Engineer: What surface does the binder cover on our target, C1QL from Autobranchia? The target sequence may be a single domain.

Target: MFSKRLLMDENYYSLNNKIDNLTNRVEALEKENALLKHAPVAFLAELTKDVTLQNQIITFDSVKLNIGNAYFNVHGNFIAPVGGVYQFSVTACAQSNHYIVLELLVNARVVGKVLAGDTGYNECSSNSFLLQLSTGDDVYVQHKTVGDYLLAQPAAGLPTFAGVLLNVI

Starting minibinder: MSEEELEEALREVYRNGNLKLLTGFQRSEFRYRAQKKALGDGSEEEKEEAKRALERFEDLLRRAAEGEESEEFKKEIKEFLEKLFQ

Co-folded model of the target and the binder:
């Protein structure tokens, strides 16, 4: 019996088992890496016109950032391109001696509110919201204050709507 | 999206009594068209009708998202859409 050949055959199977194990580990790591490297999704939009109608869906018309093209400025909504955890920010502004309430909605359900208002000064206020969304969920902002309006004055800063995907789930 | 594409989607909702058949983009298109009419140059009656339609649409969507699916709820959806189609 050829001892070198037998030893080479045993080393061949041992090396092939190691290759198979390493291949499986590389494949698993590549899948995990792909989940961590998900395509970025983020937007920032500003409002350039006052909003006066109660229950009006606010069209933040001036898009400053729209990575992933998931914010639609004509409609004023964000549509989640992938399921995951998102952070949203909403800034409301009210004229002096008035207040404004905005609501953040997901699929027509209220998930958060922002109140702005001050005596003697125009005032803007912001809230942030962490939301778990499914693919296709729509997120938008409504004006809810009766008889008052959302102030869009460039010199005081503009109302904003922003969001970012934190994690794919 | 065209008006014909939105109408076809709404007719499918009507046949099933199921607002969950609408995609996010289809919901957004309806809201946009209704809000544009509510803020537009039509008569006060036309603007008020558009406002009511938008409010009703949002109410029905919220209830569907919360899991409402009774036969009575499906009838509400169909009645809403019948008025829109006329």
């Amino acid at each position: 019996m050829f001892s070198k050949r037998l030893l080479m055959d045993e080393n061949y199977y041992s090396l092939n088992n190691k290759i198979d194990n390493l291949t499986n580990r590389v494949e698993a790591l590549e899948k995990e890496n792909a989940l961590l490297k998900h395509a970025p999704v983020a937007f920032l939009a500003e409002l350039t016109k006052d909003v006066t109608l109660q229950n009006q869906i606010i069209t933040f018309d001036s898009v400053k950032l729209n990575i992933g093209n998931a914010y639609f400025n004509v409609h004023g909504n964000f549509i989640a391109p992938v399921g995951g955890v998102y952070q949203f920010s909403v800034t409301a502004c009210a004229q002096s001696n008035h207040y404004i309430v905005l609501e953040l909605l997901v699929n027509a359900r209220v998930v958060g509110k922002v109140l702005a208002g001050d005596t003697g000064y125009n005032e803007c206020s912001s809230n942030s919201f962490l939301l778990q969304l499914s693919t296709g969920d729509d997120v938008y902002v409504q004006h809810k204050t009766v008889g008052d309006y959302l102030l869009a004055q460039p010199a005081a800063g503009l109302p904003t709507f922003a969001g970012v995907l934190l994690n794919v789930i | 999206m065209s008006e014909e594409e939105l109408e076809e989607a709404l007719r499918e909702v009507y046949r099933n009594g199921n607002l969950k058949l609408l995609t996010g983009f289809q919901r957004s298109e309806f809201r946009y068209r209704a809000q544009k009419k509510a803020l537009g140059d039509g008569s006060e009656e036309e603007k008020e009708e558009a406002k009511r339609a938008l409010e009703r649409f949002e109410d029905l969507l919220r209830r569907a998202a919360e899991g409402e699916e009774s036969e009575e709820f499906k009838k509400e959806i169909k009645e809403f859409l019948e008025k829109l189609f006329q």

Analyst: It covers a patch of strands and loops. Binder helix 2 lies against the target's Q56, I57, F72, H75 and D138, while helix 3 reaches its A108, R109 and Y140. The structures and binding effects here are all computed, not measured.

Engineer: The starting design is our first incumbent. Give me a call on the binder substitution Q35L: keep, cut, or indifferent?

Analyst: Cut; predicted binding worsens sharply. Q35, on helix 2, rests against target Q56 and I57 and hydrogen-bonds to the I57 backbone. Leucine cannot make that bond, which may be why the design has no reliable pose.

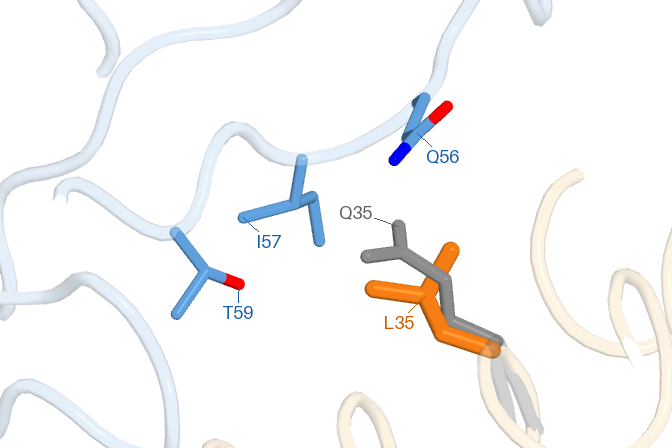
Q35L overlaid on the earlier pose near target Q56, I57 and T59, with the old side chain gray, the new orange and target residues blue. Dashes in these pictures mark polar contacts in a single prediction; the text follows the consensus of the predictions, so the two can differ.

Engineer: Where does R62W stand relative to the incumbent?

Analyst: Far behind in predicted binding. R62, on helix 3, lies along target A108 and R109. With tryptophan the binder cannot be placed confidently; a rigid ring probably fits poorly where a flexible chain lay.

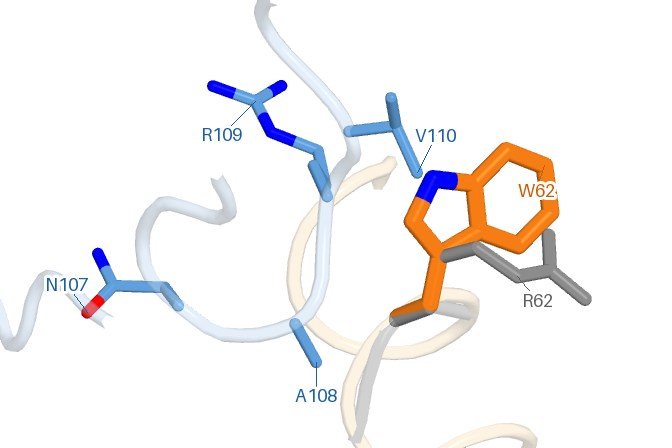
R62W overlaid on the earlier pose, beside target N107, A108, R109 and V110.

Engineer: What does F25V do to affinity?

Analyst: It is predicted to lower it greatly. F25, on helix 2, nestles against target F72, H75 and I79. Valine is presumably too short to span this largely nonpolar patch, and no dependable pose emerges.

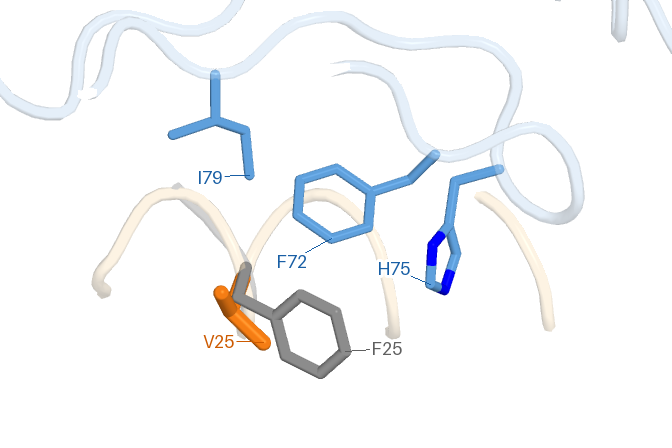
F25V overlaid on the earlier pose, with target F72, H75 and I79.

Engineer: Does L61F undermine what the incumbent does well?

Analyst: No, it builds on it, with a large predicted gain. L61, on helix 3, only grazes target N107 and A108, whereas phenylalanine settles against N107. The broad ring likely fills space that leucine leaves open. This design becomes the incumbent.

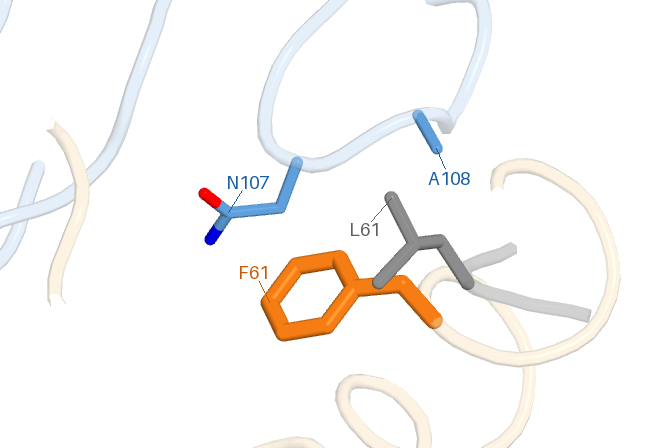
L61F beside target N107 and A108.

Engineer: Is the N18D design tighter or looser?

Analyst: Tighter, as modelled. Neither residue at this loop position touches the target consistently, and binder R27 loses its hydrogen bond to the backbone of target G136. The contacts don't explain the gain. The incumbent is now N18D+L61F.

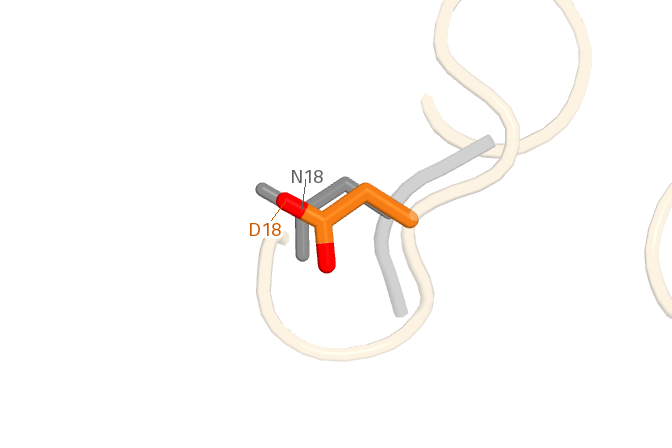
N18D, with no target residue close enough to draw.

Engineer: Is my colleague right that E66A binds more poorly?

Analyst: No, predicted binding is comparable. Glutamate and alanine at this helix 3 position both just brush target R109, so the charge seems to contribute little. Binder R62 gains a hydrogen bond to the target's A108 backbone without evident benefit. E66 stays.

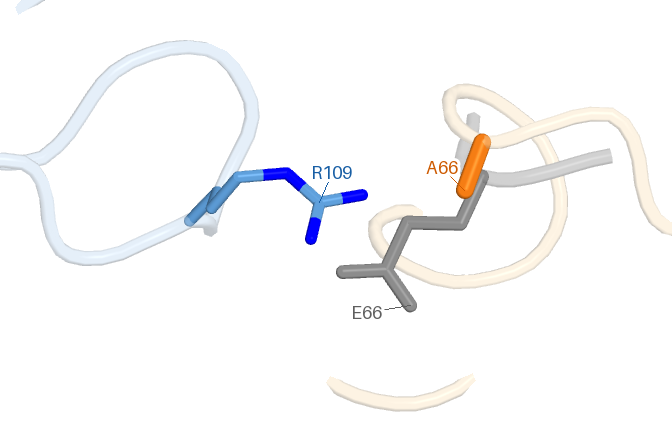
E66A near target R109.

Engineer: Keep, cut, or indifferent on R31Q?

Analyst: Cut; computed binding is far worse, with no trustworthy pose. R31, on helix 2, leans on target I57 and Y140 and forms a salt bridge with D138. Shorter, neutral glutamine gives up both reach and charge, and either could matter.

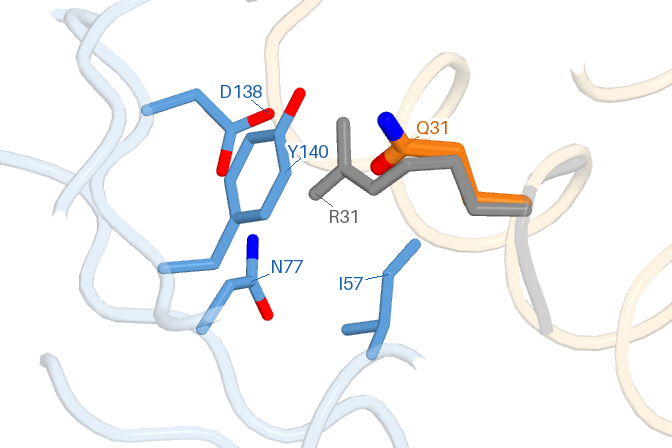
R31Q overlaid on the earlier pose, among target I57, N77, D138 and Y140.

Engineer: Where does E58D stand?

Analyst: Far behind the incumbent in the predictions. E58, on helix 3, hydrogen-bonds to target Y140. Aspartate keeps the charge but, one carbon shorter, loses that bond and sits against A108. Binder R27 and R62 gain bonds to the target backbone, yet these don't compensate. Reach appears decisive.

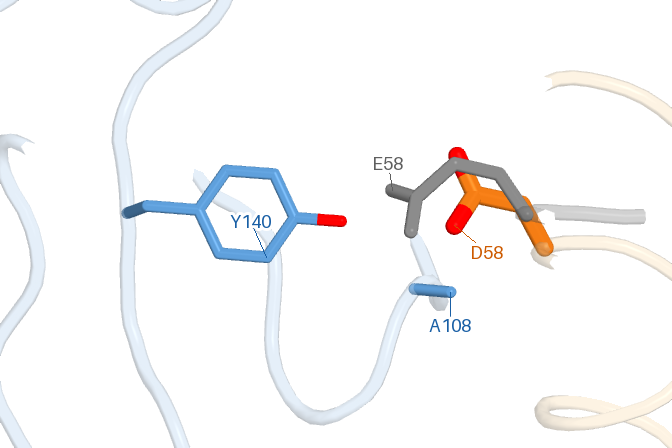
E58D with target A108 and Y140.

Engineer: What does S28L do to affinity?

Analyst: Predicted affinity falls steeply. S28, on helix 2, sits against target H75, and in the starting design also hydrogen-bonds to N77. Leucine leaves the pose uncertain, plausibly because it crowds a tight, polar spot.

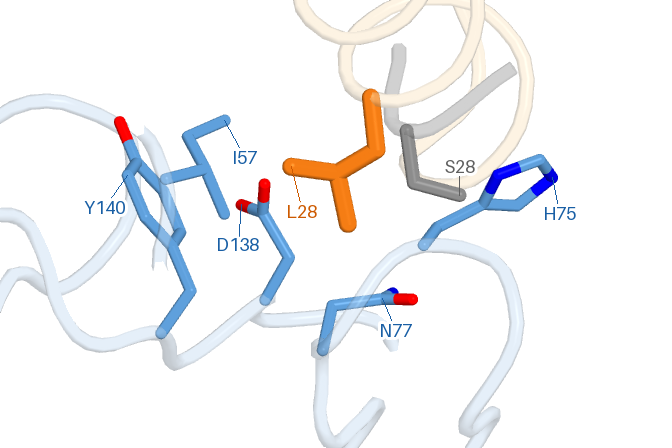
S28L among target I57, H75, N77, D138 and Y140.

Engineer: Does L39E undermine the incumbent?

Analyst: Yes, it is expected to weaken binding. L39, on helix 2, rests against target Q56. Glutamate hydrogen-bonds to Q56 instead, and binder R27 regains its G136 bond, but apparently its charge or length costs more than those bonds return.

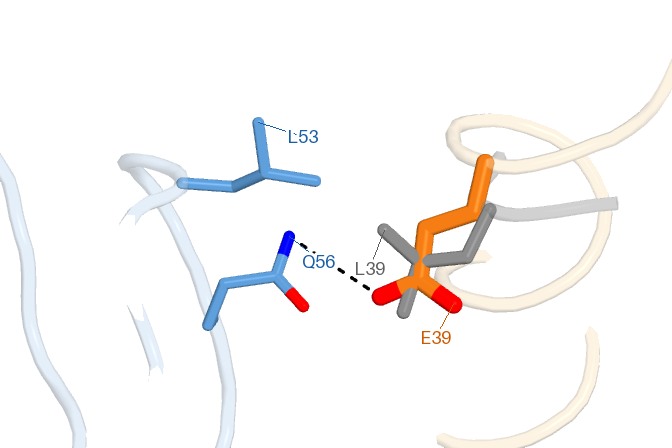
L39E near target L53 and Q56.

Engineer: Is L39N tighter or looser?

Analyst: Tighter, by prediction. Asparagine also hydrogen-bonds to target Q56, while binder R27 regains its bond to G136 and loses one to N107. Since glutamate makes the same gains and fares worse, the advantage probably lies in a shorter, neutral partner for Q56. The incumbent becomes N18D+L39N+L61F.

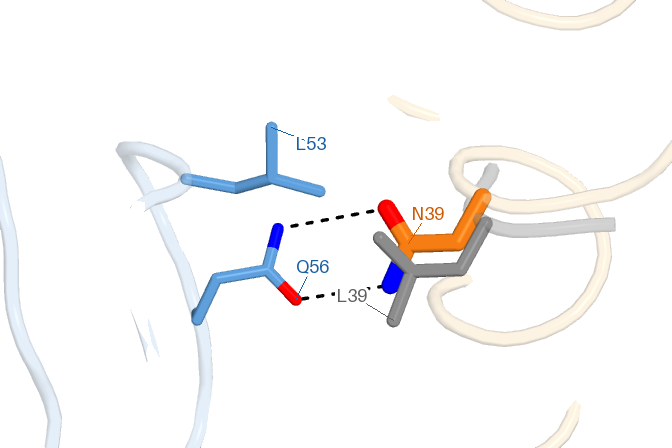
L39N near target L53 and Q56.

Engineer: My colleague thinks E66S binds more poorly. Is that so?

Analyst: Yes, the predictions agree. Serine turns a glancing contact with target R109 into a hydrogen bond, and binder R62 bonds to the A108 backbone. Those contacts don't explain the decline, nor does lost charge alone, since alanine is tolerated here.

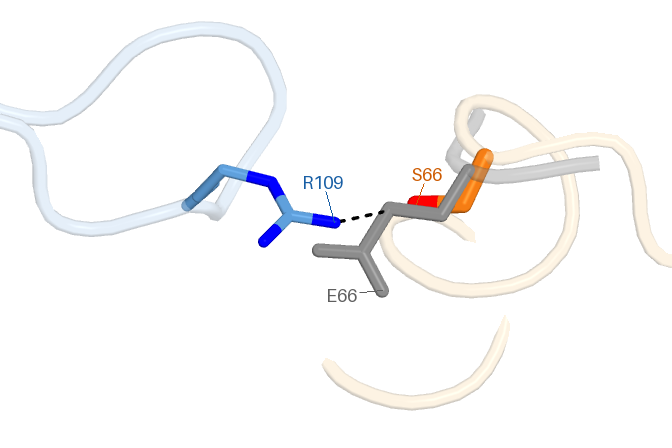
E66S beside target R109.

Engineer: What is your call on E69N?

Analyst: Indifferent; modelled binding is flat. This loop position makes no lasting target contact with either residue. Binder F25 picks up target I79 and R27 recovers its N107 bond, to no clear effect. The incumbent stays.

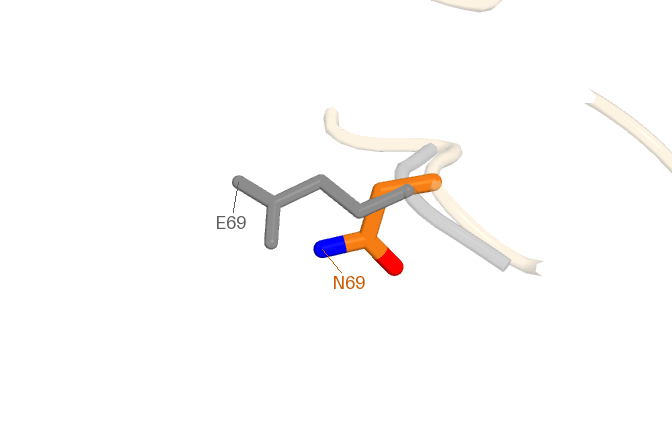
E69N, with no target residue near enough to show.

Engineer: Where does E3D stand?

Analyst: Level with the incumbent in predicted binding, so it isn't adopted. Both residues, on helix 1, stay clear of the target and carry the same charge, so little change is unsurprising.

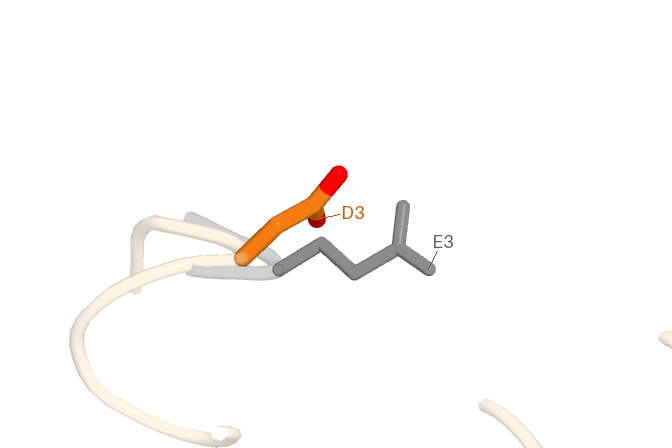
E3D, with no target residue in drawing range.

Engineer: What does F61M do to affinity?

Analyst: It lowers the predicted affinity markedly. Phenylalanine lies against target N107, while methionine, like leucine, only skims N107 and A108. Binder S28 also loses its bond to target N77, though F25 gains contact with I79. The ring's shape seems to matter more than hydrophobicity alone.

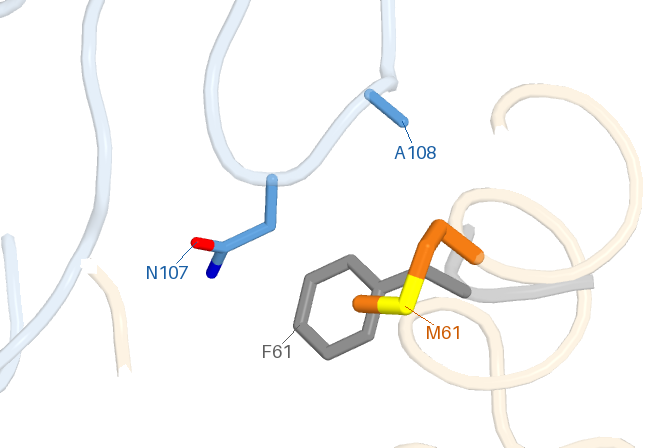
F61M beside target N107 and A108.

Engineer: Which design is best overall?

Analyst: N18D+L39N+L61F, with a confidently modelled interface and far better predicted binding than the start.

Final sequence: MSEEELEEALREVYRNGDLKLLTGFQRSEFRYRAQKKANGDGSEEEKEEAKRALERFEDLFRRAAEGEESEEFKKEIKEFLEKLFQ

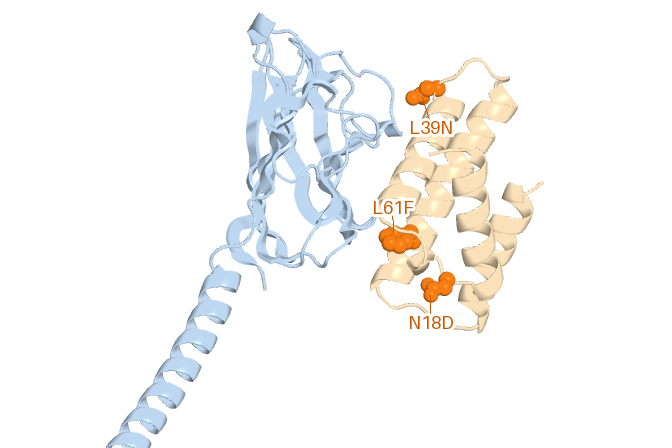
The final complex, with the target pale blue, the binder pale orange and side chains that differ from the start as orange spheres.

Engineer: What does this target want from a binder?

Analyst: On binder helix 2, the predictions favor aromatic F25 against target F72 and H75, small polar S28 by H75 and N77, long cationic R31 for D138, Q35 for the I57 backbone, and short, neutral N39 for Q56. Binder R27, E29 and Y32 also make contacts, but are never varied.

On helix 3, they favor E58, long enough to reach target Y140, a ring at 61 against N107, and flexible R62 along A108 and R109. They also prefer aspartate at binder loop position 18, for unclear reasons.

They disfavor shortening the side chains at binder positions 25, 31 and 58, leucine at 28 or 35, tryptophan at 62, glutamate at 39 and serine at 66. An added hydrogen bond does not by itself promise better predicted binding.